Reading the interface of a minibinder against a helix-turn-helix protein

The starting design is a 75-residue minibinder that lays two helices against its target, a helix-turn-helix domain-containing protein from Actinomycetes. However plausible they seem, all the structures and binding effects described here are computed, not measured.

Target sequence: MDASPTTEQRAYASPQRHAPTLAEIRGWPATVDVPAAALALGLSRSHAYALARAGQFPAQVLIAGGRMRVITASLLELLSCGPERPASGHIGGVA

Starting design: SELIQTIIRILHSMIDAVDEKYGLDEPEMFQAVDIIIAIDKADKKGESPETIIELIILLLETILEIIERKKAAQQ

Folding the sequences together gives this model.
């Protein structure tokens, strides 16, 4: 398990561009656009769109009115149970 | 090939930089990423280097056209 070598490698310059917490995602609408889901999953926008277009997006995607939407509940399910979350399964990540 | 997969990662970074600067809409983003998908498929199928280079050129031309359109819309 090597999701993150250190936490201080993250740039802390922009206050608006951090990955959302699960609590924040629970407050999202029932569907969100691909960029919002990308931020939740730690994907760049182009990479997320490429995965969605290829049918390989890790969360559930639907097409509504010609737009691609991600089902918020599927993000929560994935992030709550899946290995996609960088789990420090032990306390503090350093112990 | 590992080289082509590295190039694909670089092309993603370029698209993301263009998007950050100009704001790509979904059709524009799909136009670009469809070509990346084609490059990836060509690489995995063992297509000739000439084919892959042609797809990369197509992507760059597509990105330039999008940029020109975005600049014109600012006038």
């Amino acid at each position: 398990m090597d999701a993150s070598p250190t936490t201080e490698q993250r740039a802390y310059a922009s206050p608006q561009r951090h990955a959302p917490t699960l609590a924040e995602i629970r407050g999202w609408p029932a569907t969100v656009d691909v960029p919002a889901a990308a931020l939740a999953l730690g994907l760049s926008r182009s990479h997320a769109y490429a995965l969605a277009r290829a049918g390989q997006f890790p969360a559930q995607v639907l097409i509504a009115g010609g737009r691609m939407r991600v089902i918020t509940a599927s993000l929560l399910e994935l992030l709550s149970c899946g290995p996609e979350r960088p789990a420090s399964g032990h306390i503090g990540g350093v112990a | 090939s590992e080289l082509i997969q590295t190039i694909i990662r670089i092309l993603h970074s370029m698209i993301d930089a263009v998007d950050e600067k100009y704001g790509l809409d979904e059709p524009e983003m799909f136009q670009a990423v469809d070509i990346i998908i084609a490059i990836d498929k060509a690489d995995k199928k063992g297509e000739s280097p000439e084919t892959i280079i042609e797809l990369i050129i197509l992507l760059l031309e597509t990105i330039l056209e999008i940029i020109e359109r975005k600049k014109a819309a600012q006038q």

The binder's first helix sits by target residues 44 to 47. Its His12 hydrogen-bonds to target Ser46 and rests against Ser46 and His47, while its Ile15 also touches Ser46. Binder Asp16 hydrogen-bonds to target Ser44 and Ser46, and binder Asp19 forms a salt bridge with target Arg45.

The second helix contributes Glu26, Met29, Phe30, Val33, Asp34 and Ile37. Together they cover Ser46, Tyr49, Ala50 and Arg53 on a target helix and reach Met68 on a target strand. Each step is compared with the working design, meaning the best one so far.

Step 1. Met29→Leu replaces a second-helix residue that lies against target Ser46 and Tyr49. The variant is expected to be a much weaker binder. Leucine keeps Tyr49 but loses Ser46, which suggests that this shorter, branched side chain lacks the reach to span both.

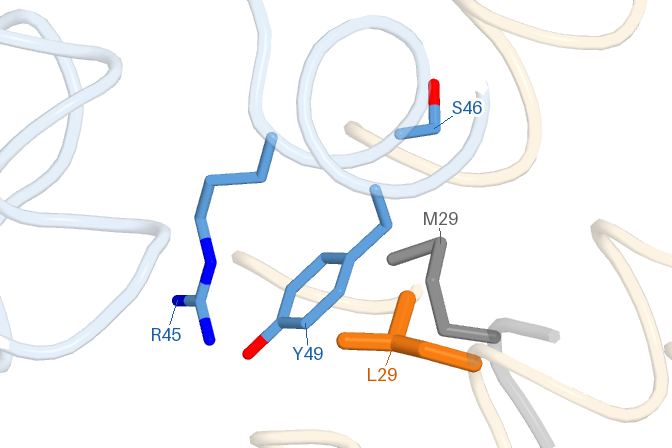
Met29→Leu beside target Arg45, Ser46 and Tyr49, with the old side chain in gray, the new one in orange and the target's residues in blue. Throughout, dashed lines are the polar contacts of just the one model drawn; the text counts only contacts that most of the models share.

Step 2. Asp16→Ala removes the first-helix carboxylate that hydrogen-bonds to target Ser44 and to the side chain and backbone of Ser46. This is predicted to be strongly deleterious. The binder can no longer be placed reliably on the target. A methyl group cannot accept hydrogen bonds, so a polar anchor has probably been lost.

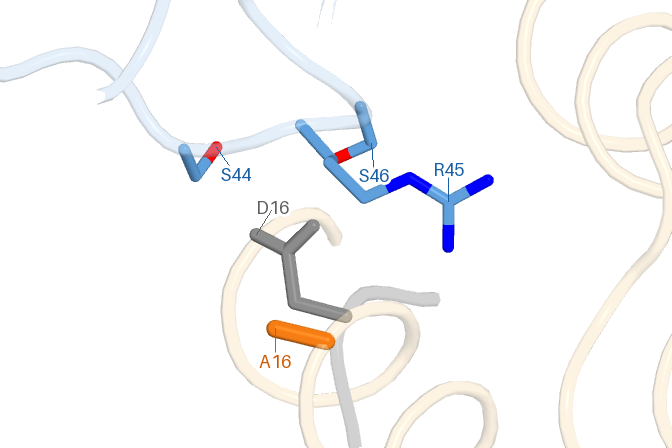
Asp16→Ala with target Ser44, Arg45 and Ser46.

Step 3. Ile15→Tyr puts an aromatic ring where the first helix presses on target Ser46. A much weaker binder is expected. Tyrosine only grazes Ser46, perhaps because its long, flat side chain cannot settle into the space isoleucine fills.

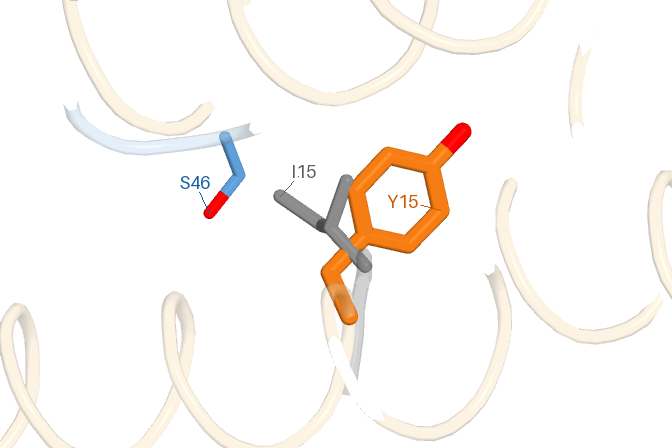
Ile15→Tyr next to target Ser46.

Step 4. Glu26→Ser shortens a second-helix residue that both hydrogen-bonds to target Tyr49 and lies against it. The substitution is predicted to be deleterious. Serine keeps the hydrogen bond but gives up the packing, so the length of glutamate appears to matter.

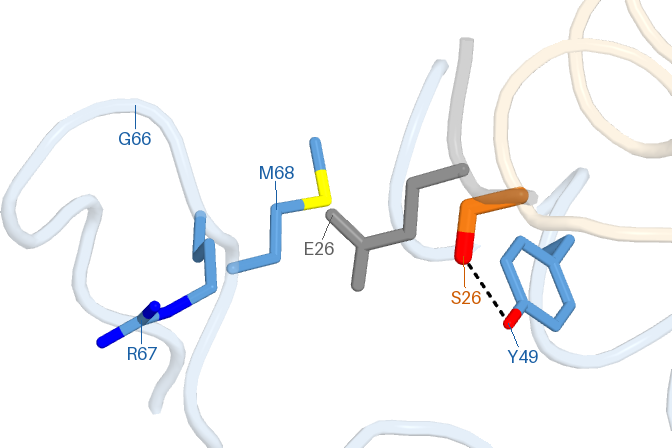
Glu26→Ser near target Tyr49, Gly66, Arg67 and Met68.

Step 5. Asp19→Asn + Glu26→Pro + Phe30→Leu + Ile37→Arg alters the salt bridge to target Arg45 and contacts with Tyr49, Ala50, Arg53 and Met68. The combination is predicted to be highly deleterious, and no dependable binding arrangement emerges. Proline has no polar side chain, and the new arginine may repel target Arg53, but the individual effects cannot be separated.

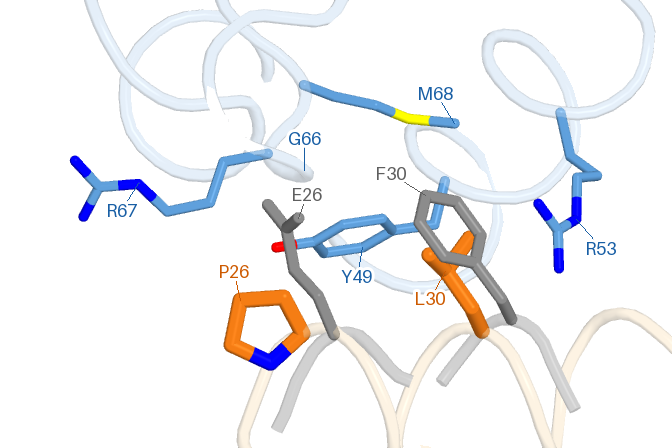
Phe30→Leu and Glu26→Pro with target Tyr49, Arg53 and Gly66 through Met68.

Step 6. Phe30→Met exchanges a ring that rests on target Tyr49, Arg53 and Met68 for a flexible chain. The change is predicted to be about neutral and is not kept. Methionine touches the same residues, although binder Asp34 stops packing against Arg53. An aromatic ring seems unnecessary here.

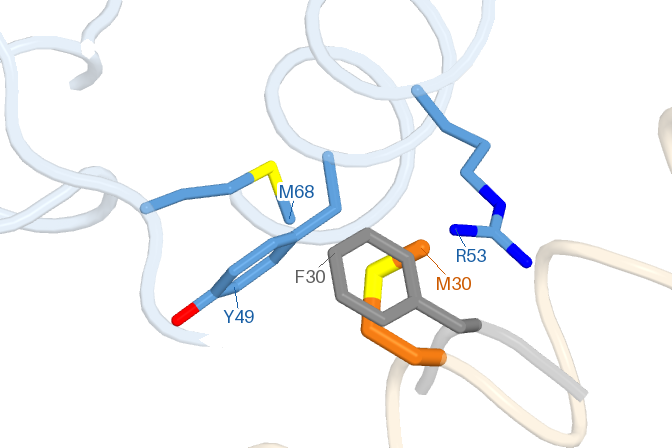
Phe30→Met among target Tyr49, Arg53 and Met68.

Step 7. Glu26→Met swaps the acidic partner of target Tyr49 for a nonpolar chain of similar length. This design is expected to be a far weaker binder. Methionine lies against target Gly66 and Met68 instead, and binder Val33 also loses contact with Tyr49. As with serine, poorer packing around that tyrosine is a likely cause.

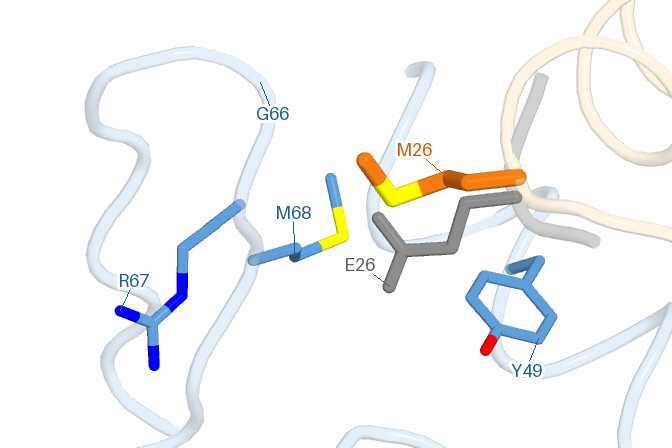
Glu26→Met beside target Tyr49, Gly66, Arg67 and Met68.

Step 8. Leu24→Ile + Glu26→Leu + Phe30→Tyr + Asp34→Pro changes a loop residue that brushes target Arg45, the contacts of positions 26 and 30 around Tyr49 and Met68, and the salt bridge to Arg53. The set is predicted to be strongly deleterious. The binder's placement becomes uncertain. Proline could distort the second helix as well as remove a charge, though any of the substitutions may contribute.

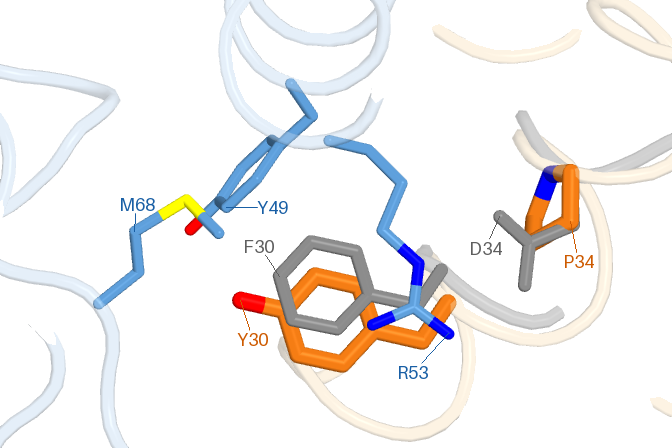
Phe30→Tyr and Asp34→Pro, overlaid on the earlier design's pose, with target Tyr49, Arg53 and Met68.

Step 9. Phe30→Leu, now alone, replaces the ring lying on target Tyr49, Arg53 and Met68. The result is expected to be a stronger binder and becomes the working design. Leucine has the same partners, so its contacts alone do not explain the gain. A compact, branched shape may fit this patch better than phenylalanine or methionine does. The loss in step 5 therefore probably involves the accompanying substitutions.

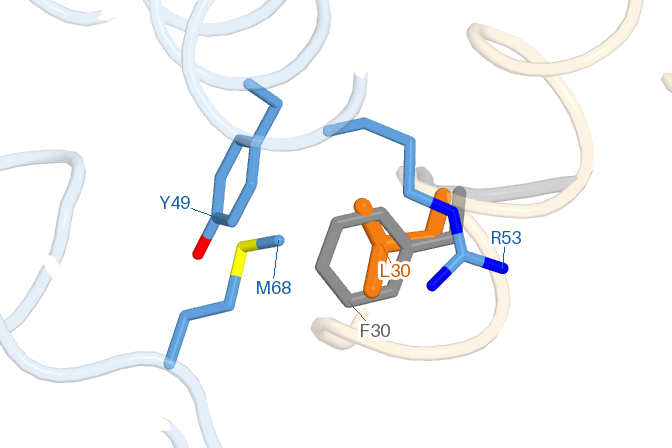
Phe30→Leu among target Tyr49, Arg53 and Met68.

Step 10. Asp16→Phe + Glu26→Phe + Met29→Val + Val33→Ile changes residues that meet target Ser44, Ser46, Tyr49 and Ala50. In the working design, Glu26 also touches target Arg67 and Met68 and hydrogen-bonds to the Met68 backbone. A far weaker binder is expected, and the complex is poorly defined. Neither phenylalanine can replace a carboxylate's hydrogen bonds, a plausible problem given steps 2 and 7.

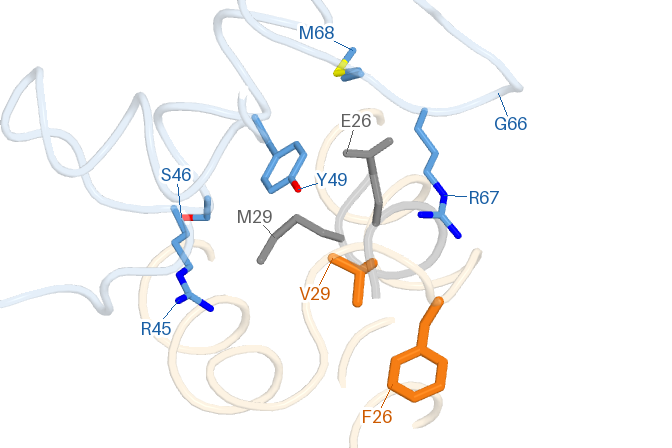
Glu26→Phe and Met29→Val, superimposed on the earlier design's pose, near target Arg45, Ser46, Tyr49 and Met68.

Step 11. Glu26→Trp + Met29→Leu + Leu30→Trp + Ile37→Ser remodels the second-helix face that covers target Ser46, Tyr49, Ala50, Arg53 and the nearby strand. These substitutions are predicted to be severely deleterious. No trustworthy placement is found. The tryptophans may crowd the interface, and Leu29 is already unfavorable by itself.

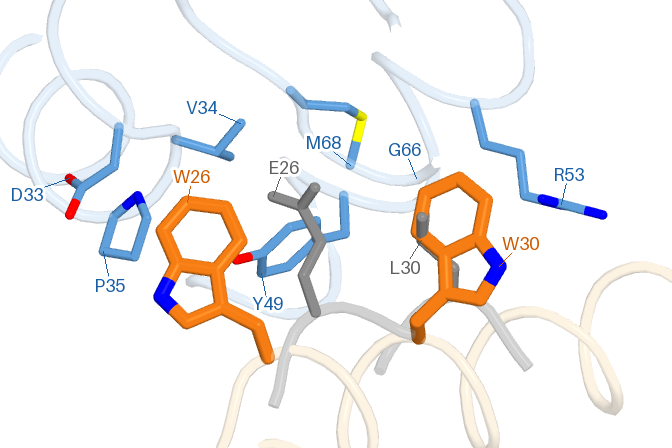
Glu26→Trp and Leu30→Trp with the target's Asp33, Val34, Pro35, Tyr49, Arg53 and Met68.

Step 12. Ile15→Asn + Leu30→Asp + Asp34→Ser + Ile37→Val affects packing against target Ser46, Tyr49, Ala50, Arg53 and Met68, along with the Arg53 salt bridge. The variant is expected to be a much weaker binder, with no settled position on the target. Burying aspartate where leucine sat is probably costly, but that effect is not isolated.

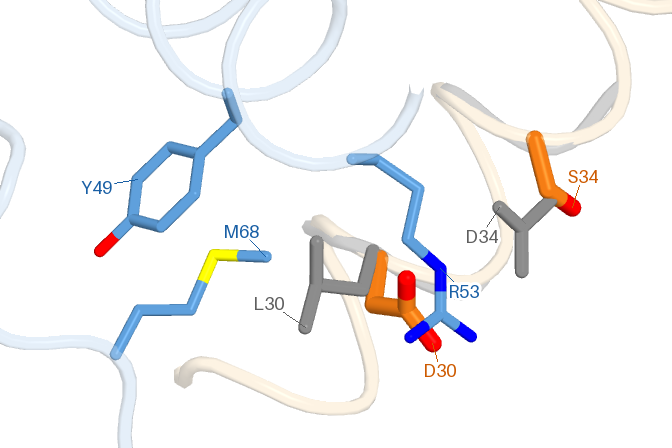
Leu30→Asp and Asp34→Ser, placed on the earlier design's pose, with target Tyr49, Arg53 and Met68.

Step 13. His12→Lys + Glu26→Leu + Leu30→Ile + Ile37→Leu replaces hydrogen-bond partners of target Ser46 and Tyr49, plus aliphatic residues that lean on Arg53. Together they are predicted to be strongly deleterious. The modelled complex is too uncertain to yield contacts. The changes at 12 and 26 are chemically the most drastic, making them the likelier causes.

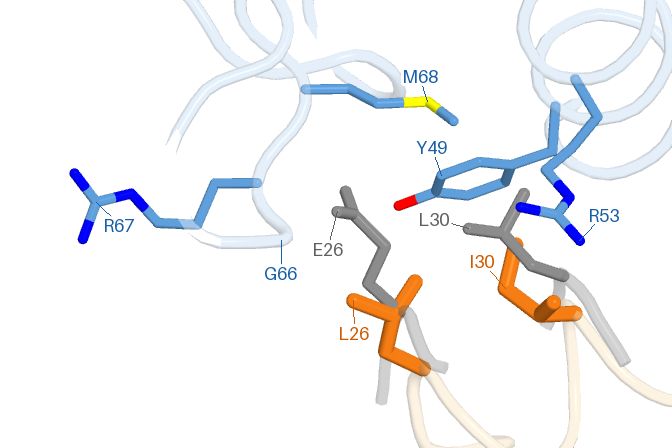
Glu26→Leu and Leu30→Ile near target Tyr49, Arg53 and Gly66 through Met68.

Step 14. Asp16→Glu + Asp19→Leu + Met29→Arg + Ile37→Lys changes the aspartates facing target Ser44, Arg45 and Ser46, and nonpolar residues lying along the target helix. The outcome is expected to be a far weaker binder, and it docks in no reliable way. Removing an acid and adding positive charges probably suits a surface bearing Arg45 and Arg53 poorly.

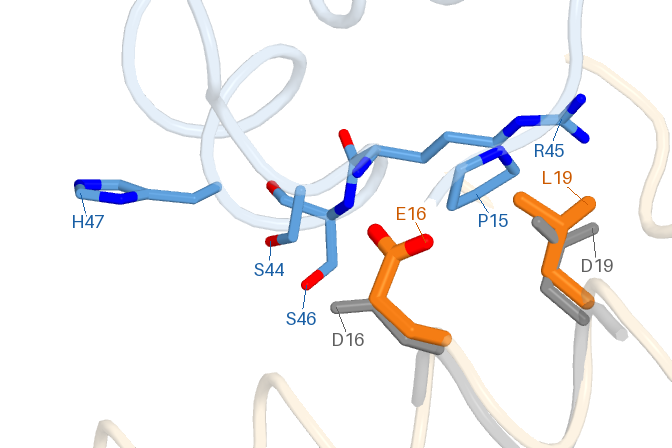
Asp16→Glu and Asp19→Leu, overlaid on the earlier design's pose, with target Pro15 and Ser44 through His47.

Step 15. His12→Phe + Ile15→Ala + Asp19→Asn + Ile37→Leu alters first-helix contacts with target Arg45, Ser46 and His47, and second-helix contacts with Ala50 and Arg53. The combination is predicted to be deleterious. Phe12 keeps the backbone hydrogen bond and packing with Ser46, loses the side-chain bond, and trades His47 for Ala50. Ala15 and Asn19 scarcely reach Ser46 and Arg45, respectively. Leu37 retains its partners and binder Met29 gains Arg45, apparently too little to offset the first-helix losses.

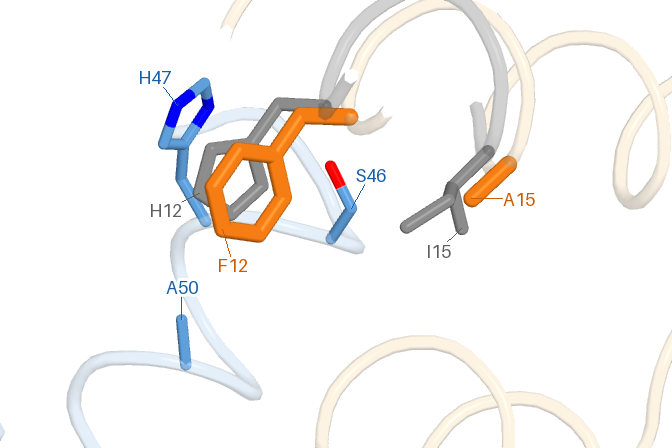
His12→Phe and Ile15→Ala beside target Ser46, His47 and Ala50.

Step 16. His12→Trp + Asp19→Asn + Met29→Ile + Ile37→Asp replaces residues touching the target helix from Arg45 to Arg53. A much weaker binder is expected. With no credible bound arrangement, contacts cannot explain this. Extra bulk at 12, a lost charge at 19, shorter reach at 29 and an acid beside target Ala50 are all candidates.

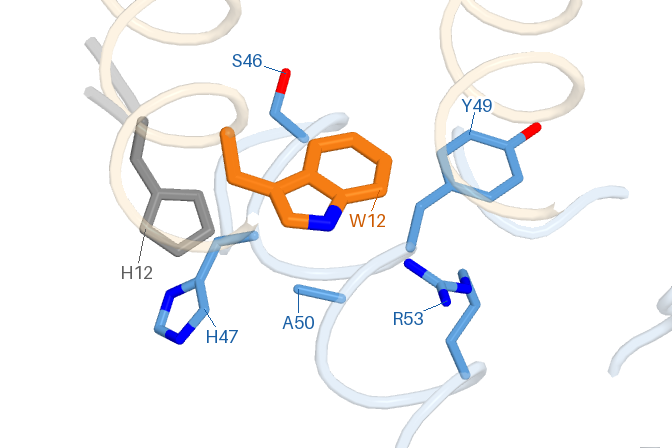
His12→Trp with target Ser46, His47, Tyr49, Ala50 and Arg53.

Step 17. Glu26→Leu + Met29→Leu + Leu30→Arg + Val33→Ile changes the binder residues that surround target Tyr49. This set is predicted to be highly deleterious, and the binding geometry is left unresolved. It echoes the unfavorable changes of steps 1 and 7, and the new arginine may also be repelled by target Arg53.

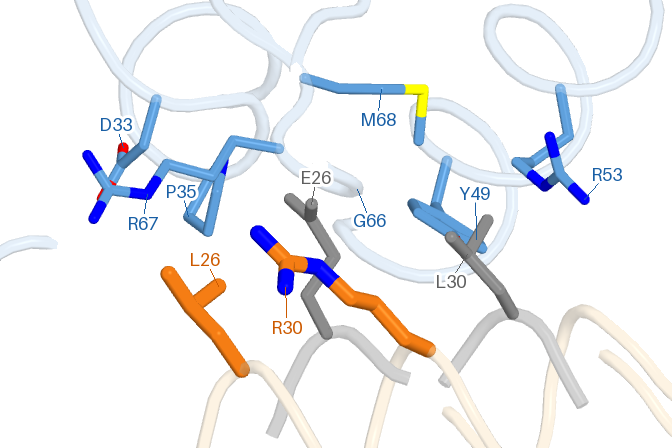
Glu26→Leu and Leu30→Arg with the target's Asp33, Pro35, Tyr49, Arg53 and Met68.

Step 18. Val33→Thr trades a methyl for a hydroxyl on a second-helix residue nestled against target Ser46, Tyr49 and Ala50. The substitution is predicted to be strongly deleterious. Threonine keeps those neighbors, and binder Met29 adds contact with target Arg45, so the contacts do not account for the loss. The hydroxyl may be poorly accommodated among this design's particular side chains.

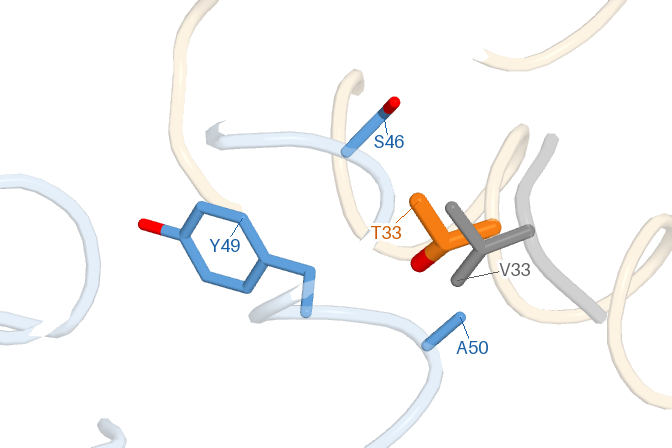
Val33→Thr against target Ser46, Tyr49 and Ala50.

Step 19. Glu28→Asp + Met29→Phe + Leu30→Ile + Val33→Thr changes a second-helix residue with no lasting target contact, Glu28, and others that cover target Ser46, Tyr49, Ala50, Arg53 and Met68. The variant is expected to be a stronger binder and becomes the working design. Asp28 still has no steady partner, Phe29 spans target Arg45, Ser46 and Tyr49, Ile30 keeps Arg53 and Met68 but leaves Tyr49, and Thr33 retains valine's neighbors. Binder Asp16 gains a hydrogen bond to the Arg45 backbone, and Ile37 reaches target Ala54. Lost are the His12 backbone bond to Ser46, the Asp16 bond to the Ser46 side chain and the Glu26 bond to Tyr49. The broader Phe29 may reshape the packing so that threonine is tolerated, but no single substitution can take the credit.

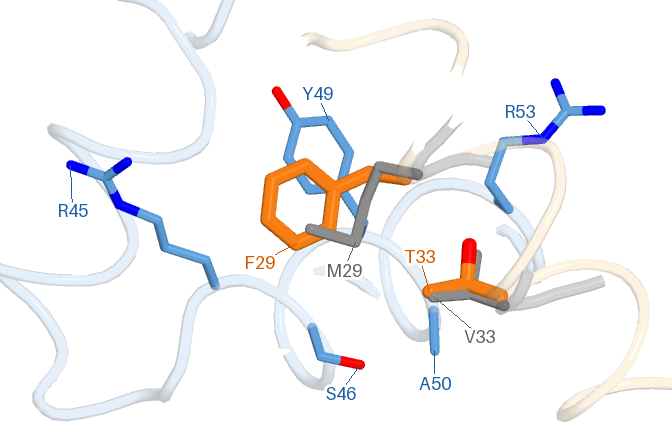
Val33→Thr and Met29→Phe with target Arg45, Ser46, Tyr49, Ala50 and Arg53.

The design from step 19 is the best overall. Relative to the start it carries Glu28→Asp + Met29→Phe + Phe30→Ile + Val33→Thr, with position 30 passing through leucine on the way. It is expected to be a far stronger binder than the starting design, and its interface is modelled with confidence.

Final design: SELIQTIIRILHSMIDAVDEKYGLDEPDFIQATDIIIAIDKADKKGESPETIIELIILLLETILEIIERKKAAQQ

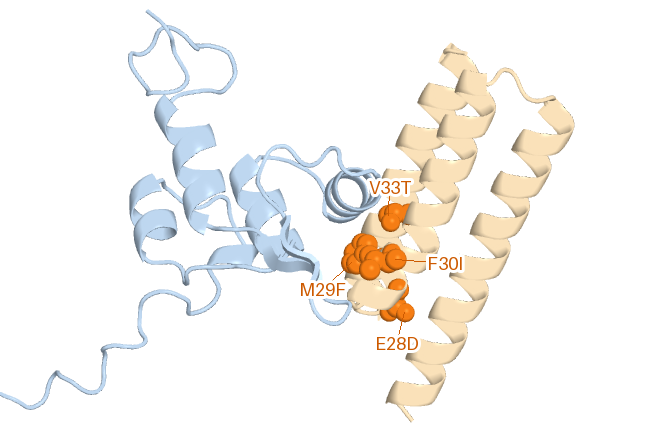
The whole final complex, with the target in pale blue, the binder in pale orange and side chains that differ from the start as orange spheres.

On the binder's first helix, the predictions favor a polar grip on target Ser44, Arg45 and Ser46. Asp16 has the clearest support as a hydrogen-bond acceptor, and isoleucine is preferred over tyrosine at 15. His12 and the Asp19 salt bridge also look worth keeping, although they are changed only in combinations.

On the second helix, the predictions favor close coverage of target Tyr49 and its surroundings. Position 26 does best with glutamate, which can lie against that tyrosine while bonding to the target's Met68 backbone. Position 29 suits a nonpolar side chain that reaches both Ser46 and Tyr49, as methionine and phenylalanine do. Position 30 suits a branched aliphatic residue: leucine, or isoleucine in the final combination. Position 33 takes a small branched residue, with threonine favored only alongside the other changes of step 19. An acid at 34 and isoleucine at 37 hold target Arg53, though neither is tested alone.

The predictions argue against stripping out the interface carboxylates or shortening the reach of position 29. More tentatively, they disfavor positive charges facing the target's arginines, proline in the second helix, and charged or very bulky residues at 30. Positions 29, 30 and 33 are best chosen together, since a substitution predicted to be deleterious alone can belong to a favored combination.